This walk-through follows an antibody Fv, a paired heavy-chain and light-chain variable domain, against a VRR-NUC domain-containing protein. No laboratory measurements lie behind it: the structures and the binding outcomes alike are computational predictions. Residues are numbered sequentially along each chain.

The target sequence: MTPEAKVKRKITAKLKEMGAYYFYPMTGGYGRSGVPDIIGCYKSRFFGIEVKAGKNKPTALQMKNLREIEEQGGLALVVNEDNVSHIEEFLR
The starting antibody, heavy chain then light chain: VH: EVQLQQSGPELVKPGASVKISCKASGYPFEGFDMNWVKQSHGKNLEWIGLIKIEDDETRYNQKFKGKATLTVDKSSRTAYMELLSLTSEDSAVYYCARYSRLMRGLDVWGAGTTVTVSS VL: DIQMTQTTSSLSASLGDRVTISCRASQDLKLGLHWYQQKPDGTVNLLIFYIMWLDSGVPSRFSGSGSGTDYSLTISNLEQEDIATYFCQQSYYVPMTFGGGTKLEIK

In the starting model, the heavy chain's third loop, CDR-H3, did most of the work. Its Leu102 sat among the target's Met63, Leu66, Arg67 and Ala76, while its neighbors reached the acidic pair Glu70 and Glu71 and the chain end around Phe90 and Arg92. CDR-H1 lay near Glu70, Glu71 and Gly73. The light chain covered the other side, where its CDR-L2 met the target's Lys57 and Pro58 and its Asp55 formed a salt bridge with Arg67. The site is therefore a small nonpolar patch ringed by charges of both signs.

The first variant carried heavy-chain Arg98Gly. Arg98, in CDR-H3, had formed a salt bridge with the target's Glu71. I'd call Arg98Gly a clear loser for binding the target, as far as the prediction goes. The model no longer placed the antibody reliably, so new contacts could not be read. Glycine has no side chain to answer Glu71's charge, which probably contributed. The starting design remained the best design so far.

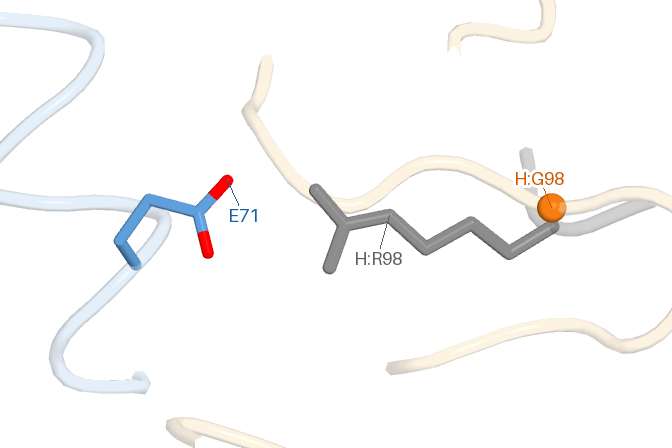
Heavy-chain Arg98Gly beside the target's Glu71, with the variant laid onto the earlier design's pose; the old side chain is gray, the new one orange and the target blue. Dashes in these pictures mark polar contacts in a single prediction; some don't hold up in repeat predictions, and the text doesn't count them.

Next came heavy-chain Arg104Ser, also in CDR-H3. Arg104 had packed against the target's Phe90. What happened to predicted binding with Arg104Ser is that it stayed about where it was, and the mutation was not carried forward. Ser104 made no lasting contact of its own, while light-chain Met52 and Tyr92 picked up contacts with Lys55 and His86. Those may have made up for the lost packing.

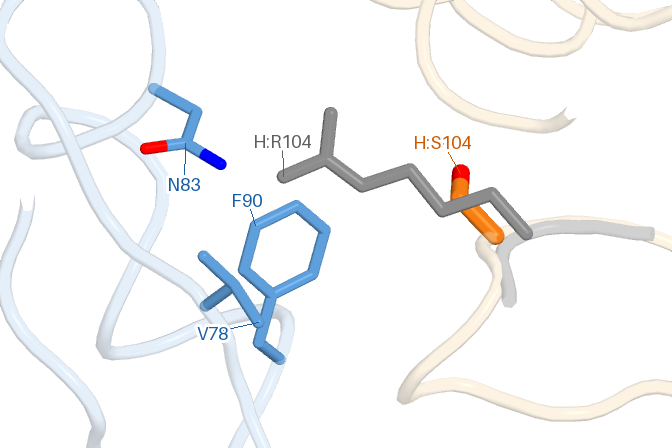
Heavy-chain Arg104Ser, with the target's Val78, Asn83 and Phe90.

The next variant paired heavy-chain Leu102Ser with Arg104Leu. Leu102 had filled the nonpolar patch of Met63, Leu66 and Ala76, and its backbone had hydrogen-bonded to Glu70; Arg104 had again lain on Phe90. Regarding the target, the Leu102Ser and Arg104Leu variant was predicted to be a far worse binder than the best design so far, which stayed unchanged. No dependable pose came out of the model. Small, polar serine is a poor filler for a greasy patch, a likely part of the cause, though the pair was never separated.

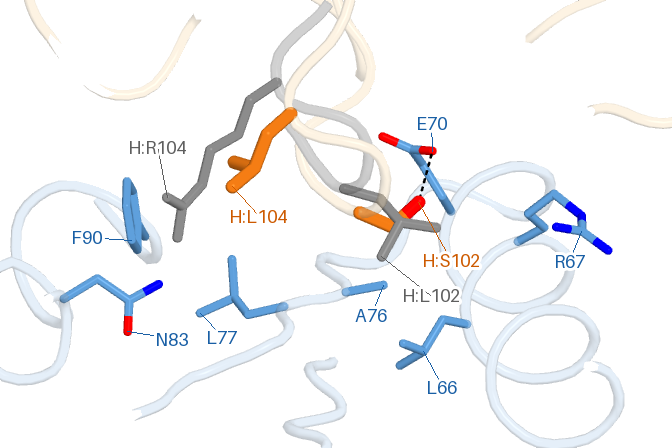
Heavy-chain Leu102Ser and Arg104Leu, with target residues including Leu66, Arg67, Glu70, Ala76 and Phe90.

Heavy-chain Phe32Tyr changed CDR-H1, where Phe32 had packed against the target's Glu70. Carrying Phe32Tyr, the binder was predicted to bind better than the best design so far, and the mutation was carried forward. Tyr32 kept the aromatic ring and hydrogen-bonded to Glu70, which fits a hydroxyl group meeting an acid. The whole pose also shifted: heavy-chain Ser100 gained a hydrogen bond to Arg67, while Arg98 lost its salt bridge with Glu71.

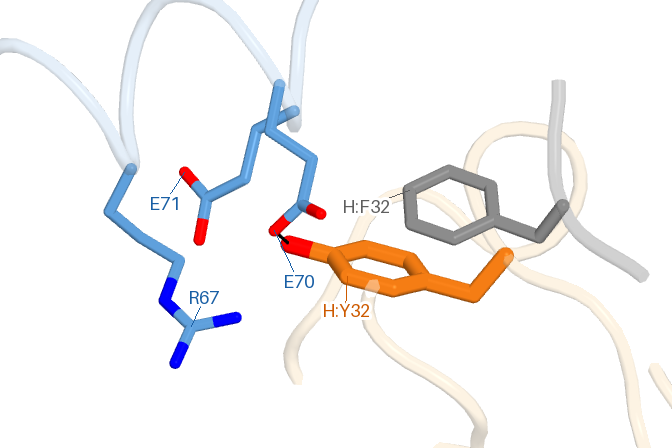
Heavy-chain Phe32Tyr, with the target's Arg67, Glu70 and Glu71.

Heavy-chain Asp107Ala came next. In the shifted pose, Asp107, near the end of CDR-H3, formed a salt bridge with the target's Arg67. In the Asp107Ala variant, predicted recognition of the target was much poorer than in the best design so far, so Asp107 stayed. The model gave no trustworthy placement for Ala107. Alanine carries no charge to pair with Arg67, and that loss is the plainest explanation.

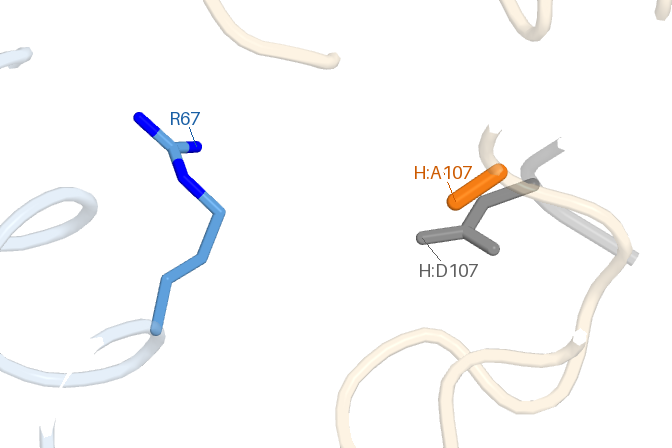
Heavy-chain Asp107Ala, with the target's Arg67.

Another variant joined heavy-chain Ser100Asp with light-chain Leu31Met. Ser100, in CDR-H3, had hydrogen-bonded to the target's Arg67 and Glu70; Leu31, in CDR-L1, had rested on Asp82 and Asn83. I'd call Ser100Asp with Leu31Met a decided loser for binding the target, by prediction, and neither mutation was kept. No reliable pose survived. An aspartate near Glu70 would bring two negative charges together, a plausible contributor, but the pairing leaves the blame unassigned.

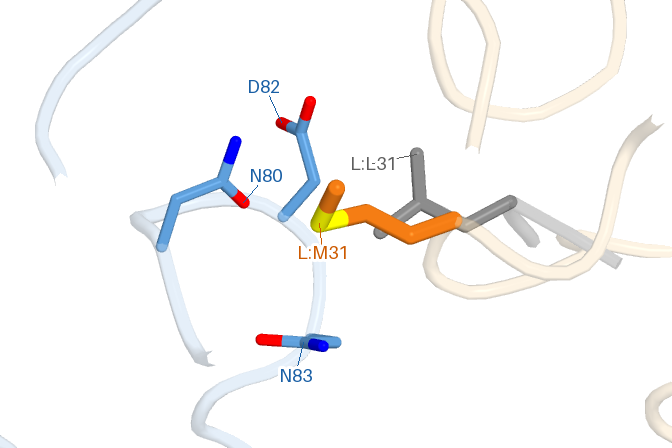
Light-chain Leu31Met, with the target's Asn80, Asp82 and Asn83.

Heavy-chain Ser100Gly tested the same CDR-H3 position alone, with Ser100 still bonded to Arg67 and Glu70. What happened to predicted binding with Ser100Gly is that it went down sharply, and serine was retained. Again the model could not settle on a pose. Glycine lacks the hydroxyl that made those hydrogen bonds, which probably mattered.

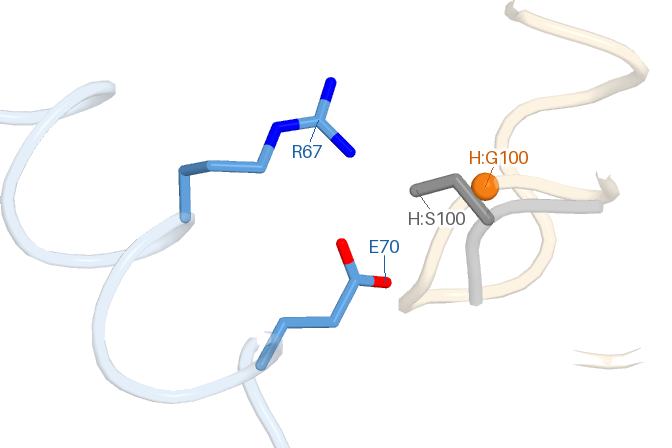
Heavy-chain Ser100Gly, with the target's Arg67 and Glu70 and the variant laid onto the earlier design's pose.

Then heavy-chain Lys52Tyr was combined with Met103Arg. Lys52, in CDR-H2, had made no steady contact with the target; Met103, in CDR-H3, had packed against Met63. Regarding the target, the Lys52Tyr and Met103Arg variant was predicted to be a better binder than the best design so far, and both mutations were carried forward. Tyr52 hydrogen-bonded to Glu89 and packed on Arg92, while Arg103 formed a salt bridge with Glu70. Both new side chains suit acidic neighbors, though their shares of the gain are unknown. The pose moved too, bringing heavy-chain Glu54 into a salt bridge with Arg45.

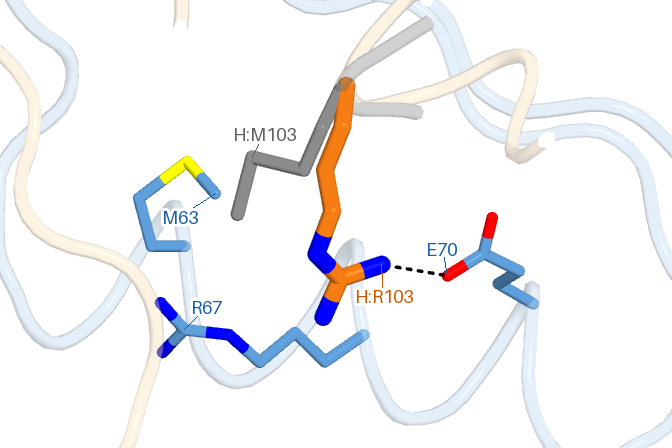
Heavy-chain Met103Arg, with the target's Met63, Arg67 and Glu70.

The next variant held heavy-chain Gly31His, in CDR-H1, and Arg104Gln, in CDR-H3. Gly31 had hydrogen-bonded to the target's Arg45 through its backbone, and Arg104 had packed on Phe90. Carrying Gly31His and Arg104Gln, the binder was predicted to bind worse than the best design so far, and neither was kept. Yet His31 packed on Arg45 and Gly73 and hydrogen-bonded to Gly73's backbone, while Gln104 stayed on Phe90. These contacts do not explain the decline.

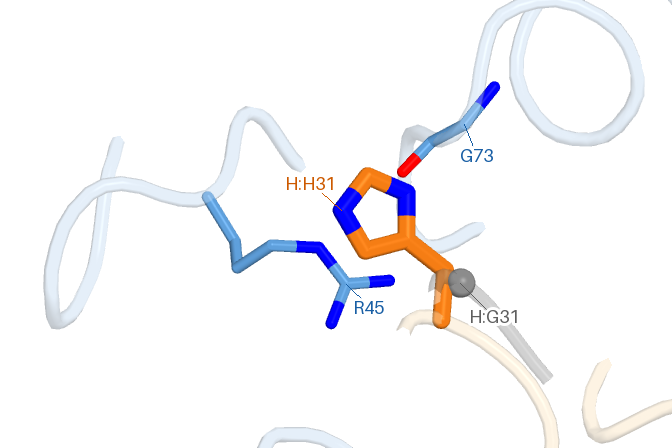
Heavy-chain Gly31His, with the target's Arg45 and Gly73.

Heavy-chain Asp55Trp and light-chain Ser56Tyr were tried together. Heavy-chain Asp55, in CDR-H2, had formed a salt bridge with the target's Arg92; light-chain Ser56, in CDR-L2, had no steady contact. In the Asp55Trp and Ser56Tyr variant, predicted recognition of the target was about equal to that of the best design so far, which stood. Trp55 only grazed Arg92, but Tyr56 packed on Arg67. A new aromatic contact may have offset the lost charge pair.

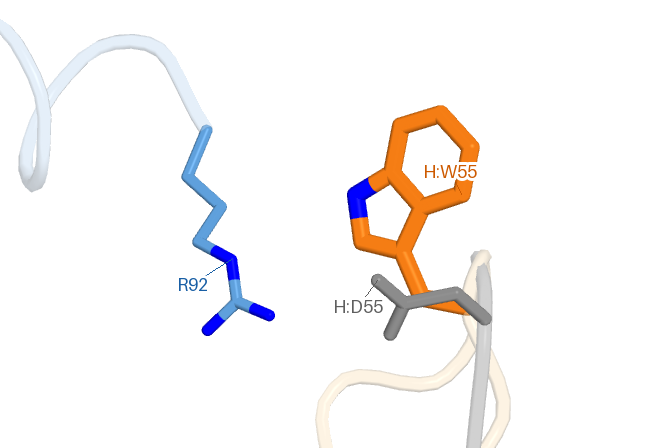
Heavy-chain Asp55Trp, with the target's Arg92.

Heavy-chain Arg101Lys was paired with light-chain Asp55Glu. Arg101, in CDR-H3, had packed on the target's Leu75 and hydrogen-bonded to the backbone of Phe90 and Arg92, despite lying near the like-charged Arg45. Light-chain Asp55, in CDR-L2, no longer had a steady contact. I'd call Arg101Lys with Asp55Glu roughly neutral for binding the target, on the prediction, and neither was carried forward. Lys101 kept the packing and both backbone hydrogen bonds, and Glu55 still touched nothing. Each swap preserved charge, consistent with the small effect.

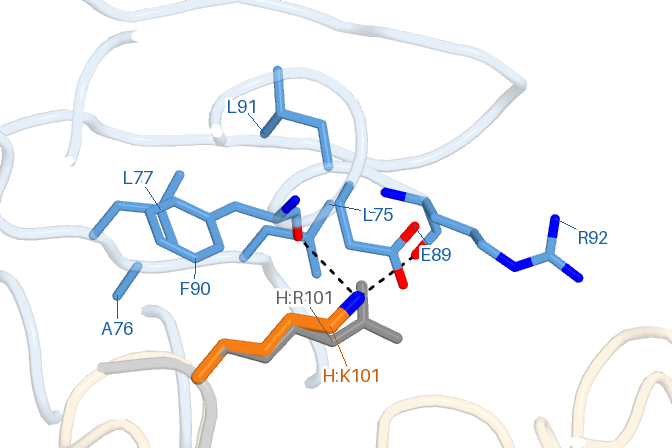
Heavy-chain Arg101Lys, with target residues including Leu75, Phe90 and Arg92.

Light-chain Leu54Phe followed in CDR-L2, where Leu54 had made only marginal contact with the target's Lys57. What happened to predicted binding with Leu54Phe is that it stayed put, more or less, and leucine was kept. Phe54 found no steady partner, so the side chain probably had little influence either way.

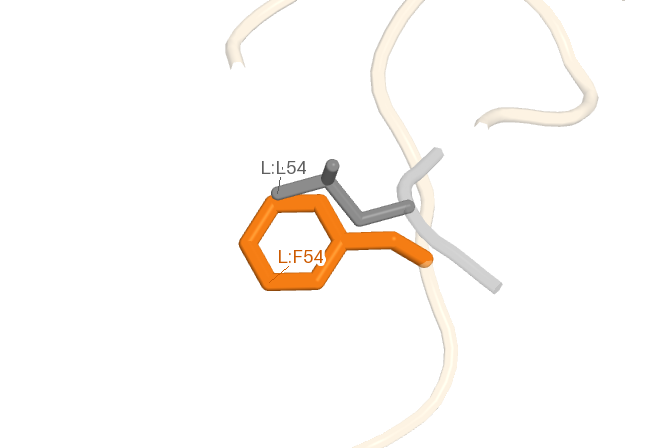
Light-chain Leu54Phe, with no target residue close enough to be drawn.

Light-chain Met52Asp and Trp53Ile changed two neighbors in CDR-L2. Met52 had lightly touched the target's Lys55; Trp53 had packed on Lys57, Pro58 and Val78. Regarding the target, the Met52Asp and Trp53Ile variant was predicted to be a better binder than the best design so far, and both mutations were carried forward. Asp52 formed a salt bridge with Lys57, and Ile53 kept contact with that lysine but not with Pro58 or Val78. Matching an acid to a lysine likely helped, although the two mutations were not tested apart.

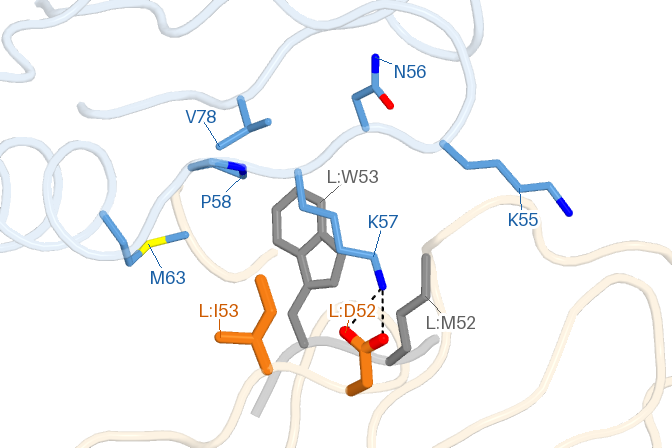
Light-chain Met52Asp and Trp53Ile, with target residues including Lys55, Lys57, Pro58 and Val78.

Light-chain Lys30Met changed CDR-L1, where Lys30 had packed against the target's Asp82. Carrying Lys30Met, the binder was predicted to bind far worse than the best design so far, and lysine stayed. Met30 actually touched more residues: Gly54, Lys55 and Asp82. It brought no positive charge to Asp82, however, which may outweigh the added packing. Light-chain Tyr92 also lost its hydrogen bond to Asp82's backbone.

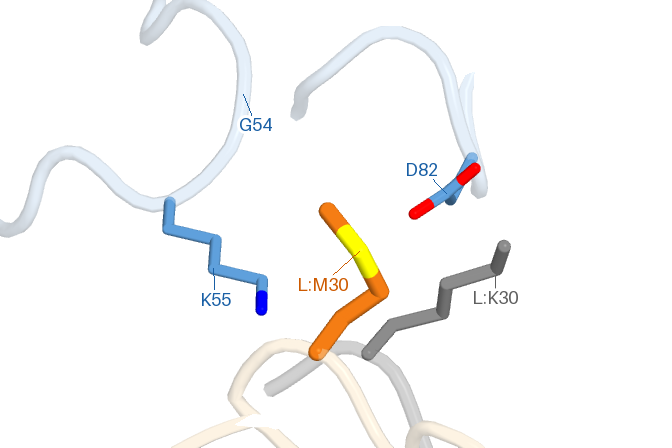
Light-chain Lys30Met, with the target's Gly54, Lys55 and Asp82.

A further variant combined heavy-chain Arg101Ile with light-chain Lys30Asn. Arg101 had packed on the target's Leu75 and hydrogen-bonded to the backbone of Phe90 and Arg92; Lys30 had packed on Asp82. In the Arg101Ile and Lys30Asn variant, predicted recognition of the target was far poorer than in the best design so far, and both were dropped. Ile101 packed only on Leu77, whereas Asn30 hydrogen-bonded to Asn80 and Asp82. Isoleucine's side chain cannot form the lost hydrogen bonds, a likely factor, but the pair leaves each share open.

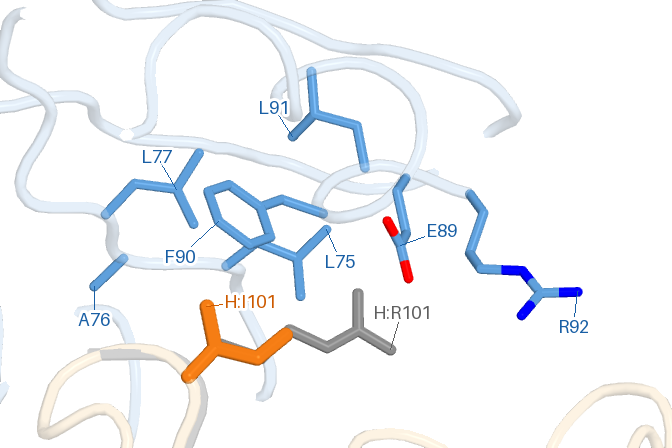
Heavy-chain Arg101Ile, with target residues including Leu75, Leu77, Phe90 and Arg92.

Heavy-chain Tyr99Phe altered a CDR-H3 residue with no steady contact with the target. I'd call Tyr99Phe a winner for binding the target, again as a prediction, and it was carried forward. Phe99 made no steady contact either. The mutation removed only a hydroxyl group, and the contacts do not show why that helped.

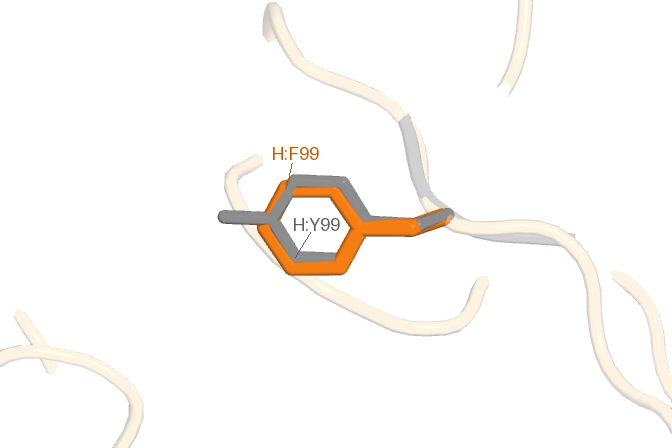
Heavy-chain Tyr99Phe, with no target residue close enough to be drawn.

That variant was the overall best, predicted to bind far better than the starting design. It carried heavy-chain Phe32Tyr, Lys52Tyr, Tyr99Phe and Met103Arg, and light-chain Met52Asp and Trp53Ile.

The final antibody, heavy chain then light chain: VH: EVQLQQSGPELVKPGASVKISCKASGYPFEGYDMNWVKQSHGKNLEWIGLIYIEDDETRYNQKFKGKATLTVDKSSRTAYMELLSLTSEDSAVYYCARFSRLRRGLDVWGAGTTVTVSS VL: DIQMTQTTSSLSASLGDRVTISCRASQDLKLGLHWYQQKPDGTVNLLIFYIDILDSGVPSRFSGSGSGTDYSLTISNLEQEDIATYFCQQSYYVPMTFGGGTKLEIK

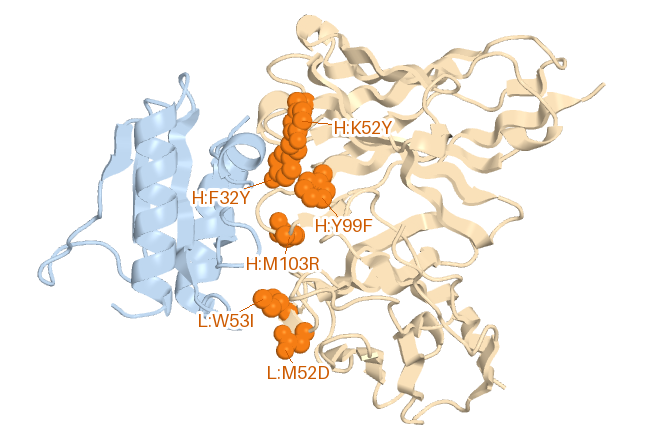
The whole final complex, with the target pale blue, the binder pale orange and the side chains that differ from the start shown as orange spheres.

Taken together, the predictions favor a binder that fills the nonpolar patch and matches the charges around it. Heavy-chain position 102 sits over Met63, Leu66 and Ala76 and seems to want a bulky nonpolar side chain, though serine was tried there only alongside another mutation. Position 100 favors serine beside Glu70: glycine failed alone, and aspartate failed in a pair. Position 32 favors tyrosine over phenylalanine, and position 107 favors aspartate over alanine. Arginine at 98 mattered in the starting pose, but was not retested after its salt bridge disappeared.

Heavy-chain position 101 favors a long, basic side chain that reaches the backbone of Phe90 and Arg92; lysine was tolerated and isoleucine was not, both in pairs. Tyrosine at 52 and arginine at 103 suit the acidic Glu89 and Glu70, with their credit shared. On the light chain, lysine at 30 is favored beside Asp82, and aspartate at 52 suits Lys57, its gain shared with isoleucine at 53. Heavy-chain position 104 and light-chain position 54 looked more forgiving in the single changes tried. What to avoid, on these predictions, is stripping away a charge or hydroxyl that already has a partner, or assuming that more contacts must mean tighter binding.